The starting design is a nanobody of 121 residues, modelled against a putative restriction endonuclease domain-containing protein from Actinomycetes.

Target: MNGKLGVKAVLDGDHGRIIAWLTQICMQSGEGRWLFPEQGLRIETHRKGNARPDGLLAPIDTFVGQGEWADPEGVLMVVEVTSGDSDTDRRDRAEKPRAYAETGLPVYLLIDRDTCEVKVHSAPDGVRYEQVVTVPFGKSVALPDPVGIELDTEPLKDWVH

Starting nanobody: QVQLQESGGGLVQAGGSLRLSCAASGTIFIIFLMGWYRQAPGKEREFVAAILLNGRIYYADSVKGRFTISRDNAKNTVYLQMNSLKPEDTAVYYCAVEAFDLGSGRVGFYWGQGTQVTVSS

Predicted complex (target, then binder):
């Protein structure tokens, strides 16, 4: 080992496979919308900041001409996949749900590879998501309106790192 | 790394036609989307057309009926046939793809260098 096996795992093909898998599901589930990888958003929080989610589901023409930090208007879902970095993963589990709910993003999908769970956050009230559904990998879970997808999470068992 | 090479731009009179081509190369596992965007001087880049892996096609309202997008998956190449060109179509046209790149292990958007289209009145 070259002393930092985690450095080689930075290529982390399983992260890419998860996003590619979601891209195919979203492509097949409806017309006129697309899962955009790594598009930055201007989010409105008490801290004022930006986020670059692993995926954003939005109308296919939403981010044209918006530059690095797009207006969140029109976004249907944000997706985060845990990276194995403790600070990043803590933000995904705690800080980001609050920030995304304050911004009014309808659905926040968290794929947690450490706990092997999928968390679907919905019904934002301007402070937090009023609904959070957690399923272990292998169970189906609904991505509610406006997304409207029933997600079969069995494939995630193969991509836990 | 994914690399995109555009061709087919140029100067044409209003009412004329041009065909743009863009070939994708590199360590590509799969290309989910191939498309065209354009940027006129002093304006933001705007969507023109996209063709998805599943065959679905999208056009901006401003080009519907005049432009036709197609792709050749064997050559990883996307085409834009532009008919009935107007001076308002003058822009740099950029090829874009969304692909799973084996070199990075991530899904990303990749952009070409652009090709100039100029439509004279």
């Amino acid at each position: 080992m070259n002393g930092k096996l985690g450095v080689k795992a930075v290529l982390d093909g399983d992260h890419g496979r998860i996003i590619a898998w979601l891209t195919q599901i979203c492509m097949q589930s409806g017309e006129g919308r697309w899962l955009f990888p790594e598009q930055g958003l201007r989010i409105e929080t008490h801290r004022k900041g930006n986020a670059r989610p692993d995926g954003l589901l939005a109308p296919i023409d939403t981010f044209v001409g918006q530059g690095e930090w797009a207006d969140p208007e029109g976004v249907l879902m944000v997706v985060e996949v845990t990276s194995g970095d403790s600070d990043t993963d803590r933000r995904d589990r705690a800080e980001k749900p609050r920030a995304y709910a304050e911004t009014g993003l309808p659905v926040y999908l968290l794929i947690d590879r450490d706990t092997c769970e999928v968390k679907v956050h919905s019904a934002p009230d301007g402070v937090r998501y009023e609904q959070v559904v957690t399923v272990p990998f292998g169970k189906s879970v609904a991505l509610p309106d406006p997304v409207g997808i029933e997600l079969d999470t069995e494939p995630l068992k193969d991509w836990v790192h | 790394q994914v690399q995109l090479q555009e061709s087919g731009g140029g100067l044409v009179q209003a009412g004329g036609s041009l065909r743009l081509s863009c070939a994708a190369s590199g360590t590509i596992f799969i290309i989910f989307l191939m498309g065209w965007y354009r940027q006129a001087p002093g304006k933001e880049r705007e969507f023109v057309a996209a063709i998805l892996l599943n065959g679905r096609i999208y056009y901006a309202d401003s080009v519907k009926g005049r432009f036709t997008i197609s792709r050749d998956n064997a050559k990883n190449t996307v085409y834009l046939q532009m008919n009935s060109l107007k001076p308002e179509d003058t822009a740099v046209y950029y090829c874009a793809v969304e692909a799973f790149d084996l070199g990075s292990g991530r899904v990303g958007f990749y952009w070409g260098q652009g090709t100039q289209v100029t439509v004279s009145s």

Residues are numbered sequentially along each chain, with no antibody scheme. The nanobody's CDR3 loop lies against a target helix around Gly16 and Ala20 and reaches across to Pro37 and Glu38. CDR2 covers the target's Met27 and the loop beyond it, all three CDRs meet at the target's Trp34, and the framework touches its Val64 and Gly65.

Each mutant is compared with the baseline, the best design so far. All structures and changes in binding here come from computation, and none is measured.

## Leucine at 29

The binder's Phe29, in CDR1, makes no steady contact with the target. Does changing phenylalanine 29 to leucine enhance predicted affinity? Yes, and this mutant becomes the baseline. Leu29 makes no steady contact either, so the effect is probably indirect. Elsewhere, the binder's Arg106 now rests against target His15, while its Phe47 leaves target Val64.

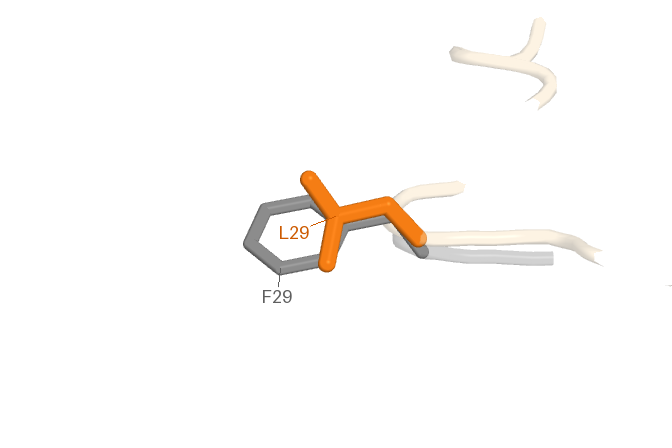
Phenylalanine 29 to leucine, with the old side chain gray and the new one orange; target residues, blue in these close-ups, are too distant to appear. Each close-up shows one of several predicted models, with close polar atoms joined by dashes; some don't hold up in repeat predictions, and the text doesn't count them.

## Tyrosine at 104

Ser104, in CDR3, only grazes the target's Asp12. Does serine 104 to tyrosine impair predicted binding? Yes, severely. The ring merely brushes target Leu11, and the binder's Arg45 picks up target Val64. These small shifts do not explain so large a loss.

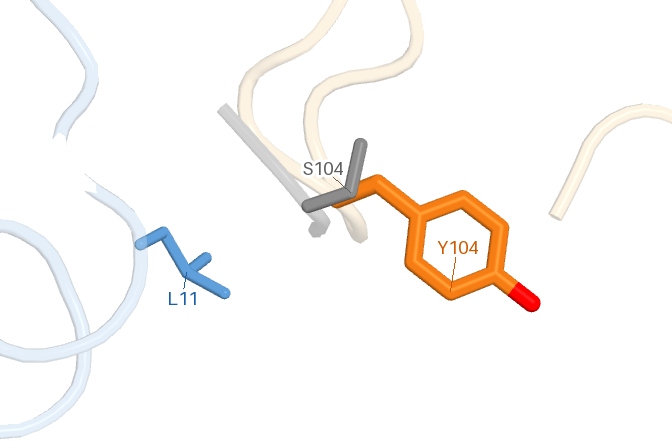
Serine 104 to tyrosine, beside target Leu11.

## Leucine at 107

Val107 of CDR3 nestles among the target's Gly16, Ile19, Ala20 and Pro37. Can valine 107 to leucine out-bind the baseline in the model? No, it falls far short, and no reliable binding position emerges. Leucine is just as hydrophobic but longer, which suggests a niche with little room to spare.

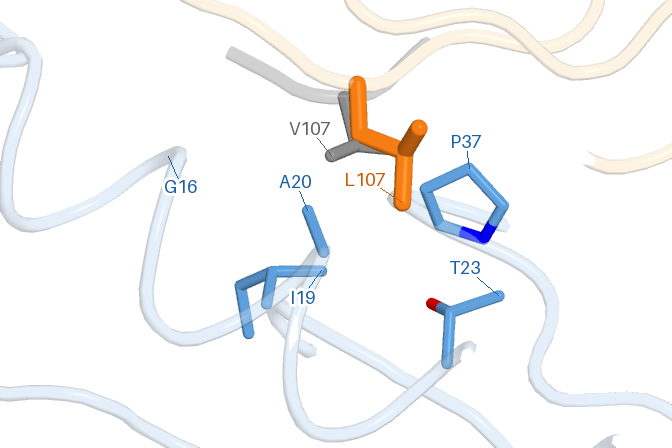
Valine 107 to leucine, with target Gly16, Ile19, Ala20, Thr23 and Pro37.

## Threonine at 33, lysine at 106

Leu33 in CDR1 touches target Trp34 and Ile60. Arg106 in CDR3 lies against target His15 and forms salt bridges with Glu38 and Asp54. Do leucine 33 to threonine and arginine 106 to lysine together raise predicted affinity? No, it drops sharply, and the nanobody's placement becomes uncertain. Threonine offers less hydrophobic surface, and lysine keeps the charge without arginine's broad, hydrogen-bonding tip. Either could be responsible.

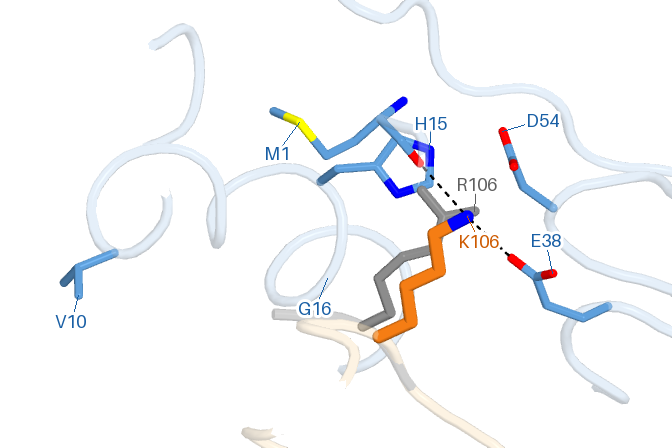
Arginine 106 to lysine, with target residues including His15, Glu38 and Asp54.

## Valine at 109

The ring of Phe109, in CDR3, leans on the target's Phe36. Does phenylalanine 109 to valine weaken modelled binding? Yes, greatly. Valine touches target Pro37 instead, and the binder's Arg106 loses target His15, among other shifts. The shorter side chain seems unable to replace the contact between two aromatic rings.

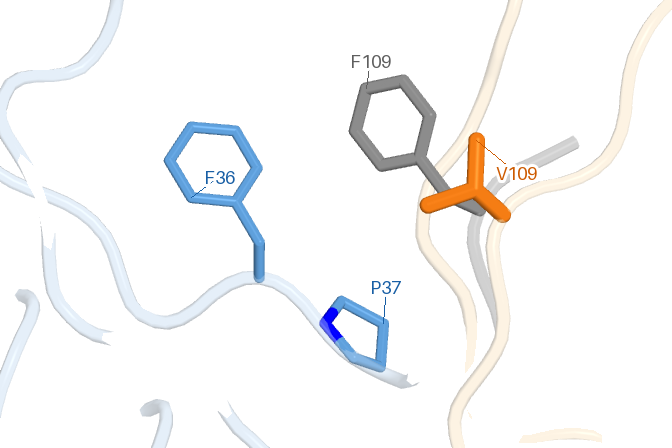
Phenylalanine 109 to valine, near target Phe36 and Pro37.

## Leucine at 32, proline at 56

Phe32 in CDR1 fits against target Ala20, Thr23, Gln24 and Trp34, while Arg56 in CDR2 forms a salt bridge with target Glu31. Is a mutant combining phenylalanine 32 to leucine and arginine 56 to proline predicted to out-bind the baseline? No, it trails badly and has no dependable modelled arrangement. It gives up a ring and a charge while constraining the backbone, and this pairing cannot separate those effects.

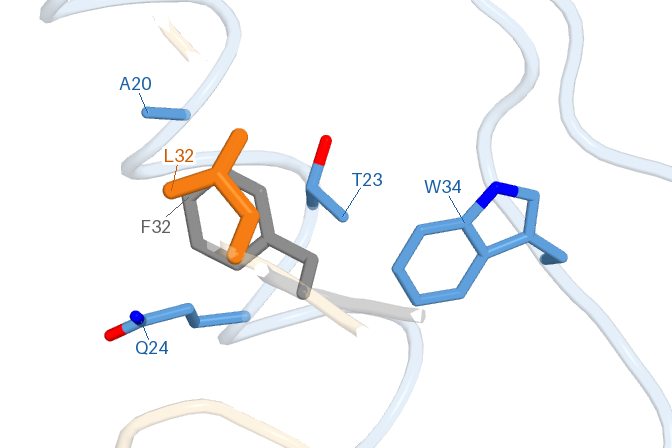
Phenylalanine 32 to leucine, with target Ala20, Thr23, Gln24 and Trp34.

## Tryptophan at 52

Leu52, in CDR2, sits against the target's Met27 and Trp34. Does leucine 52 to tryptophan improve computed affinity? No, it is much diminished. Tryptophan touches the same residues, but the binder's Arg106 slips off target His15. The extra bulk may nudge the nanobody out of position without finding a new partner.

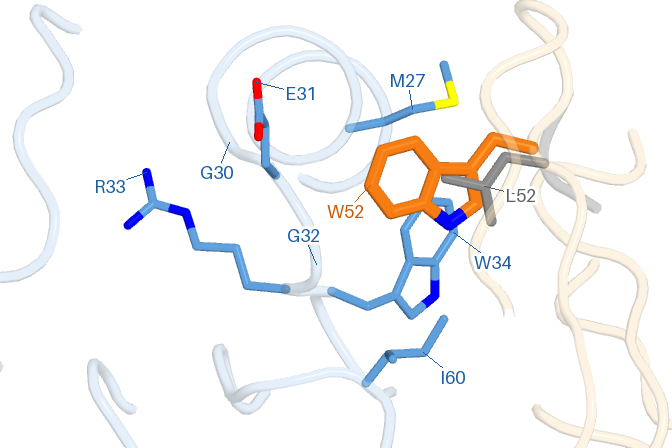
Leucine 52 to tryptophan, with target residues including Met27, Trp34 and Ile60.

## Valine at 30, tyrosine at 33

In CDR1, Ile30 has no lasting target contact, while Leu33 meets target Trp34 and Ile60. Do isoleucine 30 to valine and leucine 33 to tyrosine harm predicted binding? No, they improve it, and both join Leu29 in the baseline. Val30 stays clear of the target, and Tyr33 keeps leucine's partners. A broad ring may cover them better, but neither substitution is tested alone, so the credit belongs to the pair.

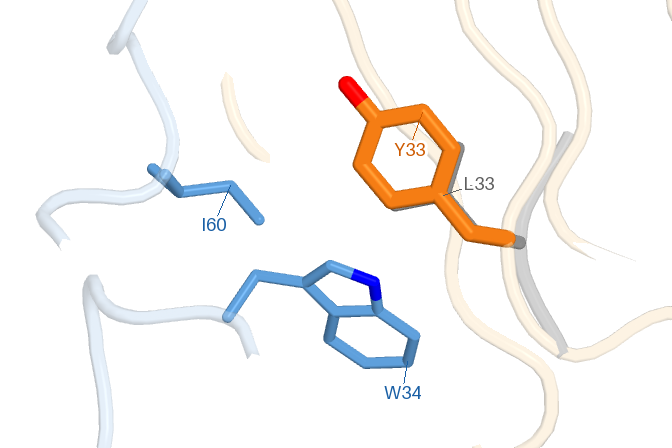
Leucine 33 to tyrosine, beside target Trp34 and Ile60.

## Leucine at 108

Gly108, in CDR3, makes only glancing contact with target Pro37. Can glycine 108 to leucine beat the baseline's predicted binding? No, it falls well short. Leucine reaches target Glu38, and the binder's Phe109 gains target Trp34. However, the binder's Arg106 loses target His15 and Asp54, and its Glu98 loses a hydrogen bond to target Thr23. Adding a side chain here probably displaces the loop.

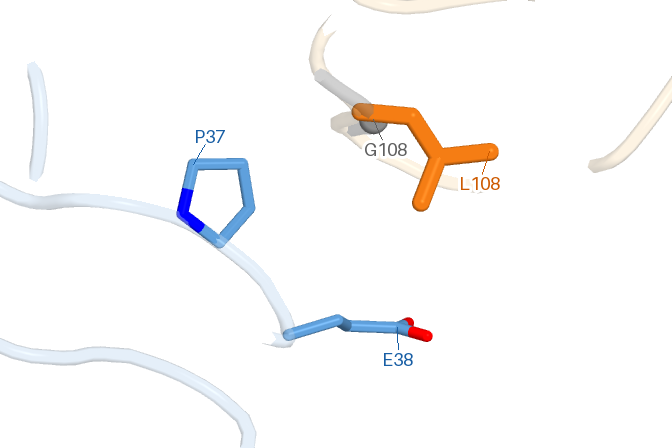
Glycine 108 to leucine, beside target Pro37 and Glu38.

## Tryptophan at 32

The binder's Phe32 lies between target Trp34 and the helix bearing Ala20, Thr23 and Gln24. Does phenylalanine 32 to tryptophan enhance modelled affinity? No, it falls steeply, with no convincing fit to the target. The side chain is still aromatic, so the likely trouble is the double ring's size and shape.

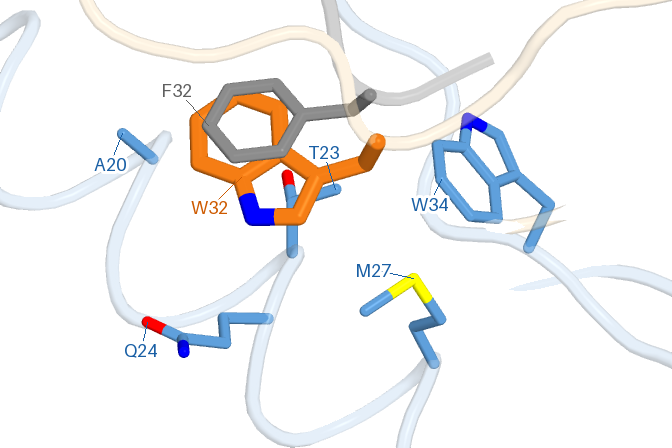
Phenylalanine 32 to tryptophan, with target Ala20, Thr23, Gln24, Met27 and Trp34.

## Tryptophan at 54, tyrosine at 106

The binder's Asn54, in CDR2, touches target Met27, and its Arg106 engages target His15, Glu38 and Asp54. Do asparagine 54 to tryptophan and arginine 106 to tyrosine impair predicted binding? Yes, heavily, and the complex can no longer be modelled with confidence. Tyrosine cannot form salt bridges, though crowding by tryptophan could also contribute.

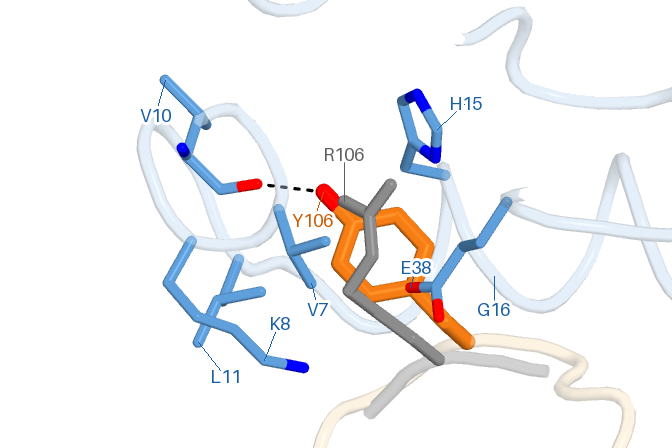
Arginine 106 to tyrosine, with target residues including His15, Gly16 and Glu38.

## Leucine at 32

The baseline's Phe32 contacts target Ala20, Thr23, Gln24 and Trp34. Can phenylalanine 32 to leucine, on its own, bind better in the model? No, it does far worse and finds no trustworthy position. This substitution is therefore damaging even without Pro56. Since smaller leucine and larger tryptophan both fare badly, the site appears closely matched to a phenyl ring.

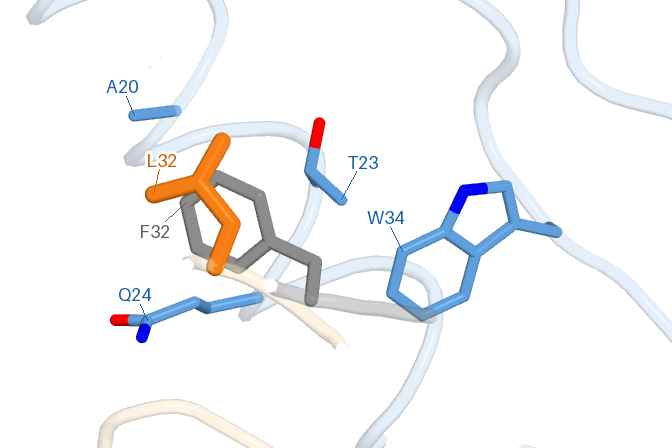
Phenylalanine 32 to leucine, among target Ala20, Thr23, Gln24 and Trp34.

## Proline at 106

The binder's Arg106 rests on target His15 and pairs with the acidic Glu38 and Asp54. Does arginine 106 to proline strengthen predicted binding? No, binding is much weaker, and where the nanobody sits is unclear. Proline removes the charge and restricts the CDR3 backbone, and both may matter.

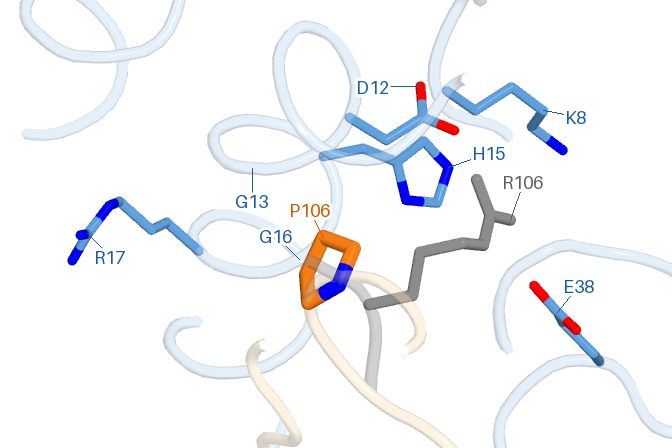
Arginine 106 to proline, overlaid on the baseline's pose, with target residues including His15, Gly16 and Glu38.

## Proline at 52

In this baseline, the binder's Leu52 touches target Met27, Trp34 and Ile60. Does leucine 52 to proline reduce computed affinity? Yes, though less drastically than tryptophan did. Proline keeps only Trp34. The binder's Asn54 gains a hydrogen bond to the backbone of target Met27, while its Trp111 leaves target Gly65. Leucine seems to have the reach that proline lacks, without tryptophan's bulk.

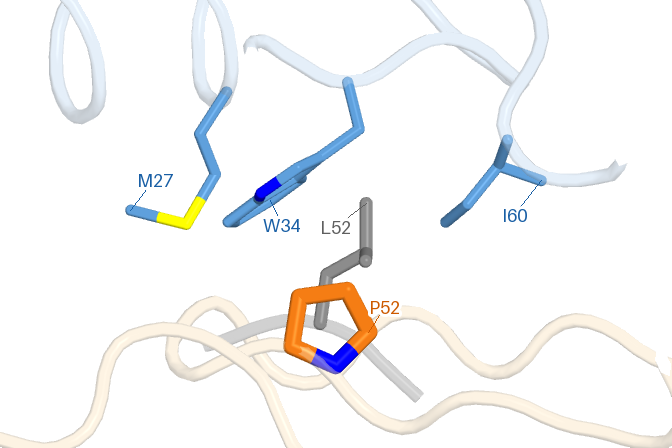
Leucine 52 to proline, with target Met27, Trp34 and Ile60.

## Aspartate at 100

Phe100, in CDR3, covers Gly16 and Arg17 on the target helix. Can phenylalanine 100 to aspartate outdo the baseline's predicted affinity? No, it lags far behind, with no credible binding arrangement. An acid might seem a natural partner for Arg17, but a flat ring probably suits the surface that glycine leaves open.

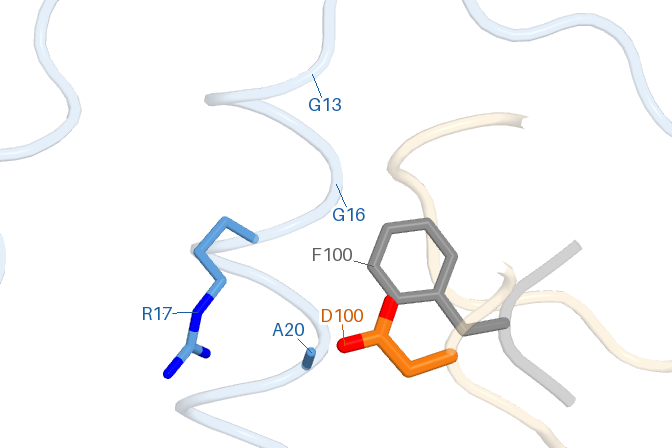
Phenylalanine 100 to aspartate, with target Gly13, Gly16, Arg17 and Ala20.

## Serine at 106

The long side chain of the binder's Arg106 reaches target His15, Glu38 and Asp54. Does arginine 106 to serine increase modelled affinity? No, it is greatly diminished. Serine only skims target Gly16, which loses its backbone hydrogen bond with the binder's Gly105 and its contact with Val107. Serine lacks proline's rigidity yet is also costly, suggesting that arginine's own interactions anchor this stretch of CDR3.

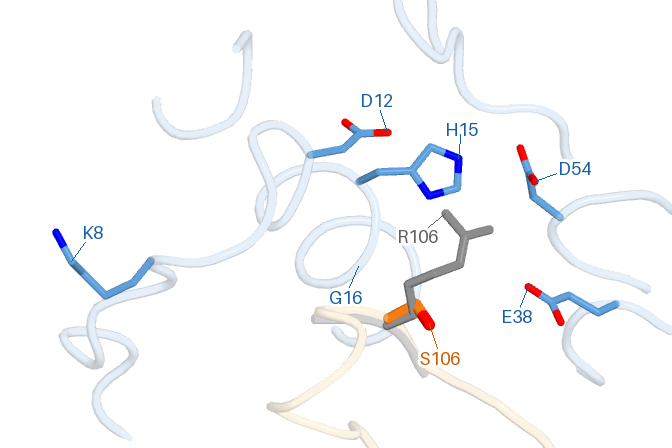
Arginine 106 to serine, with target residues including His15, Gly16, Glu38 and Asp54.

## Glycine at 98

Glu98, in CDR3, hydrogen-bonds to target Thr23 and Trp34 and lies against Trp34 and Pro37. Does glutamate 98 to glycine impair predicted binding? Yes, by a wide margin. Glycine holds no steady contact, the binder's Arg106 loses target His15, and framework contacts with target Gly65 rearrange. Removing the side chain likely leaves a gap beside Trp34 and loosens the loop.

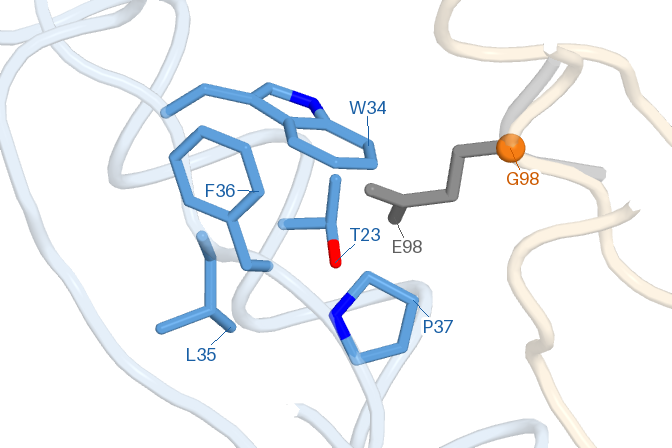
Glutamate 98 to glycine, with target Thr23, Trp34, Leu35, Phe36 and Pro37.

## Threonine at 98

The binder's Glu98 links target Thr23 and Trp34 through hydrogen bonds and also touches Pro37. Can glutamate 98 to threonine out-bind the baseline in the model? Yes, it can, and the substitution is kept. Threonine preserves the hydrogen bond to Trp34 and the contacts with Trp34 and Pro37. The bond to Thr23 goes, as does the contact between binder Trp111 and target Gly65. Unlike glycine, threonine still occupies the site, and it may spare the cost of burying glutamate's charge.

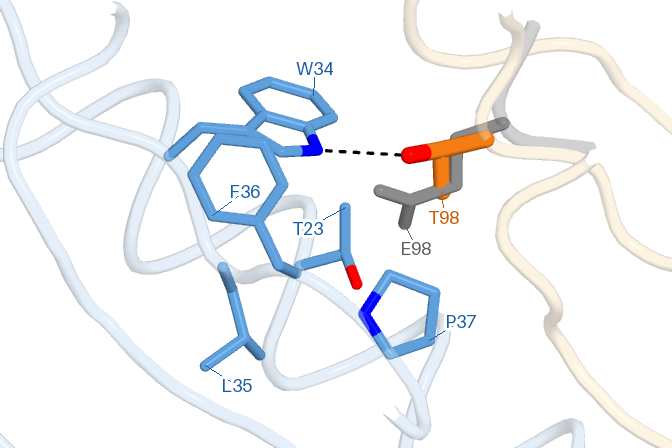
Glutamate 98 to threonine, with target Thr23, Trp34, Leu35, Phe36 and Pro37.

## What this target wants

The best design carries Leu29, Val30, Tyr33 and Thr98. It is predicted to bind far better than the starting nanobody, through a confidently modelled interface.

Best design: QVQLQESGGGLVQAGGSLRLSCAASGTILVIFYMGWYRQAPGKEREFVAAILLNGRIYYADSVKGRFTISRDNAKNTVYLQMNSLKPEDTAVYYCAVTAFDLGSGRVGFYWGQGTQVTVSS

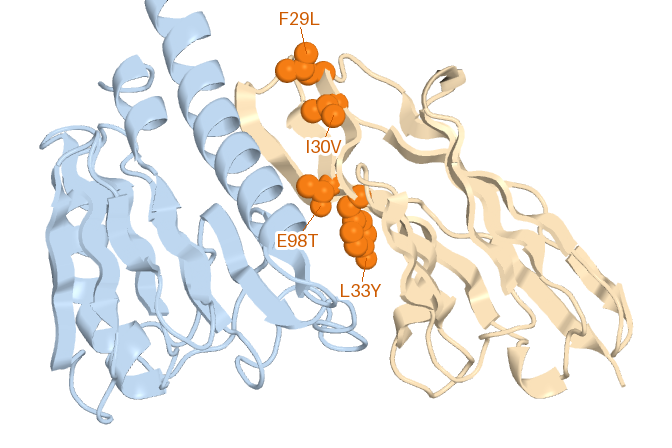
The final complex, with the target pale blue, the binder pale orange and the side chains that differ from the start as orange spheres.

The predictions favor a close fit around the target's Trp34. On the binder, that means phenylalanine at 32, a medium-sized hydrophobic leucine at 52 and a compact, neutral hydrogen-bonding threonine at 98. Tyrosine at 33 is favored in combination with valine at 30, and leucine at 29 appears to help indirectly.

In CDR3, the models prefer phenylalanine at 100 over target Gly16 and Arg17, valine at 107 between the helix and Pro37, and phenylalanine at 109 against Phe36. Position 106 calls for arginine, whose reach and charge suit target His15, Glu38 and Asp54. The binder's Arg56 and Tyr58 also hydrogen-bond to the backbone of the target's Met27 to Gly32 stretch, though neither is tested alone.

The predictions argue against extra bulk at binder positions 32, 52, 104, 107 and 108, against proline at 52 or 106, and against stripping away the rings at 32, 100 and 109 or the side chain at 98. Even a modest swap such as valine to leucine can cost much of the predicted binding on this surface.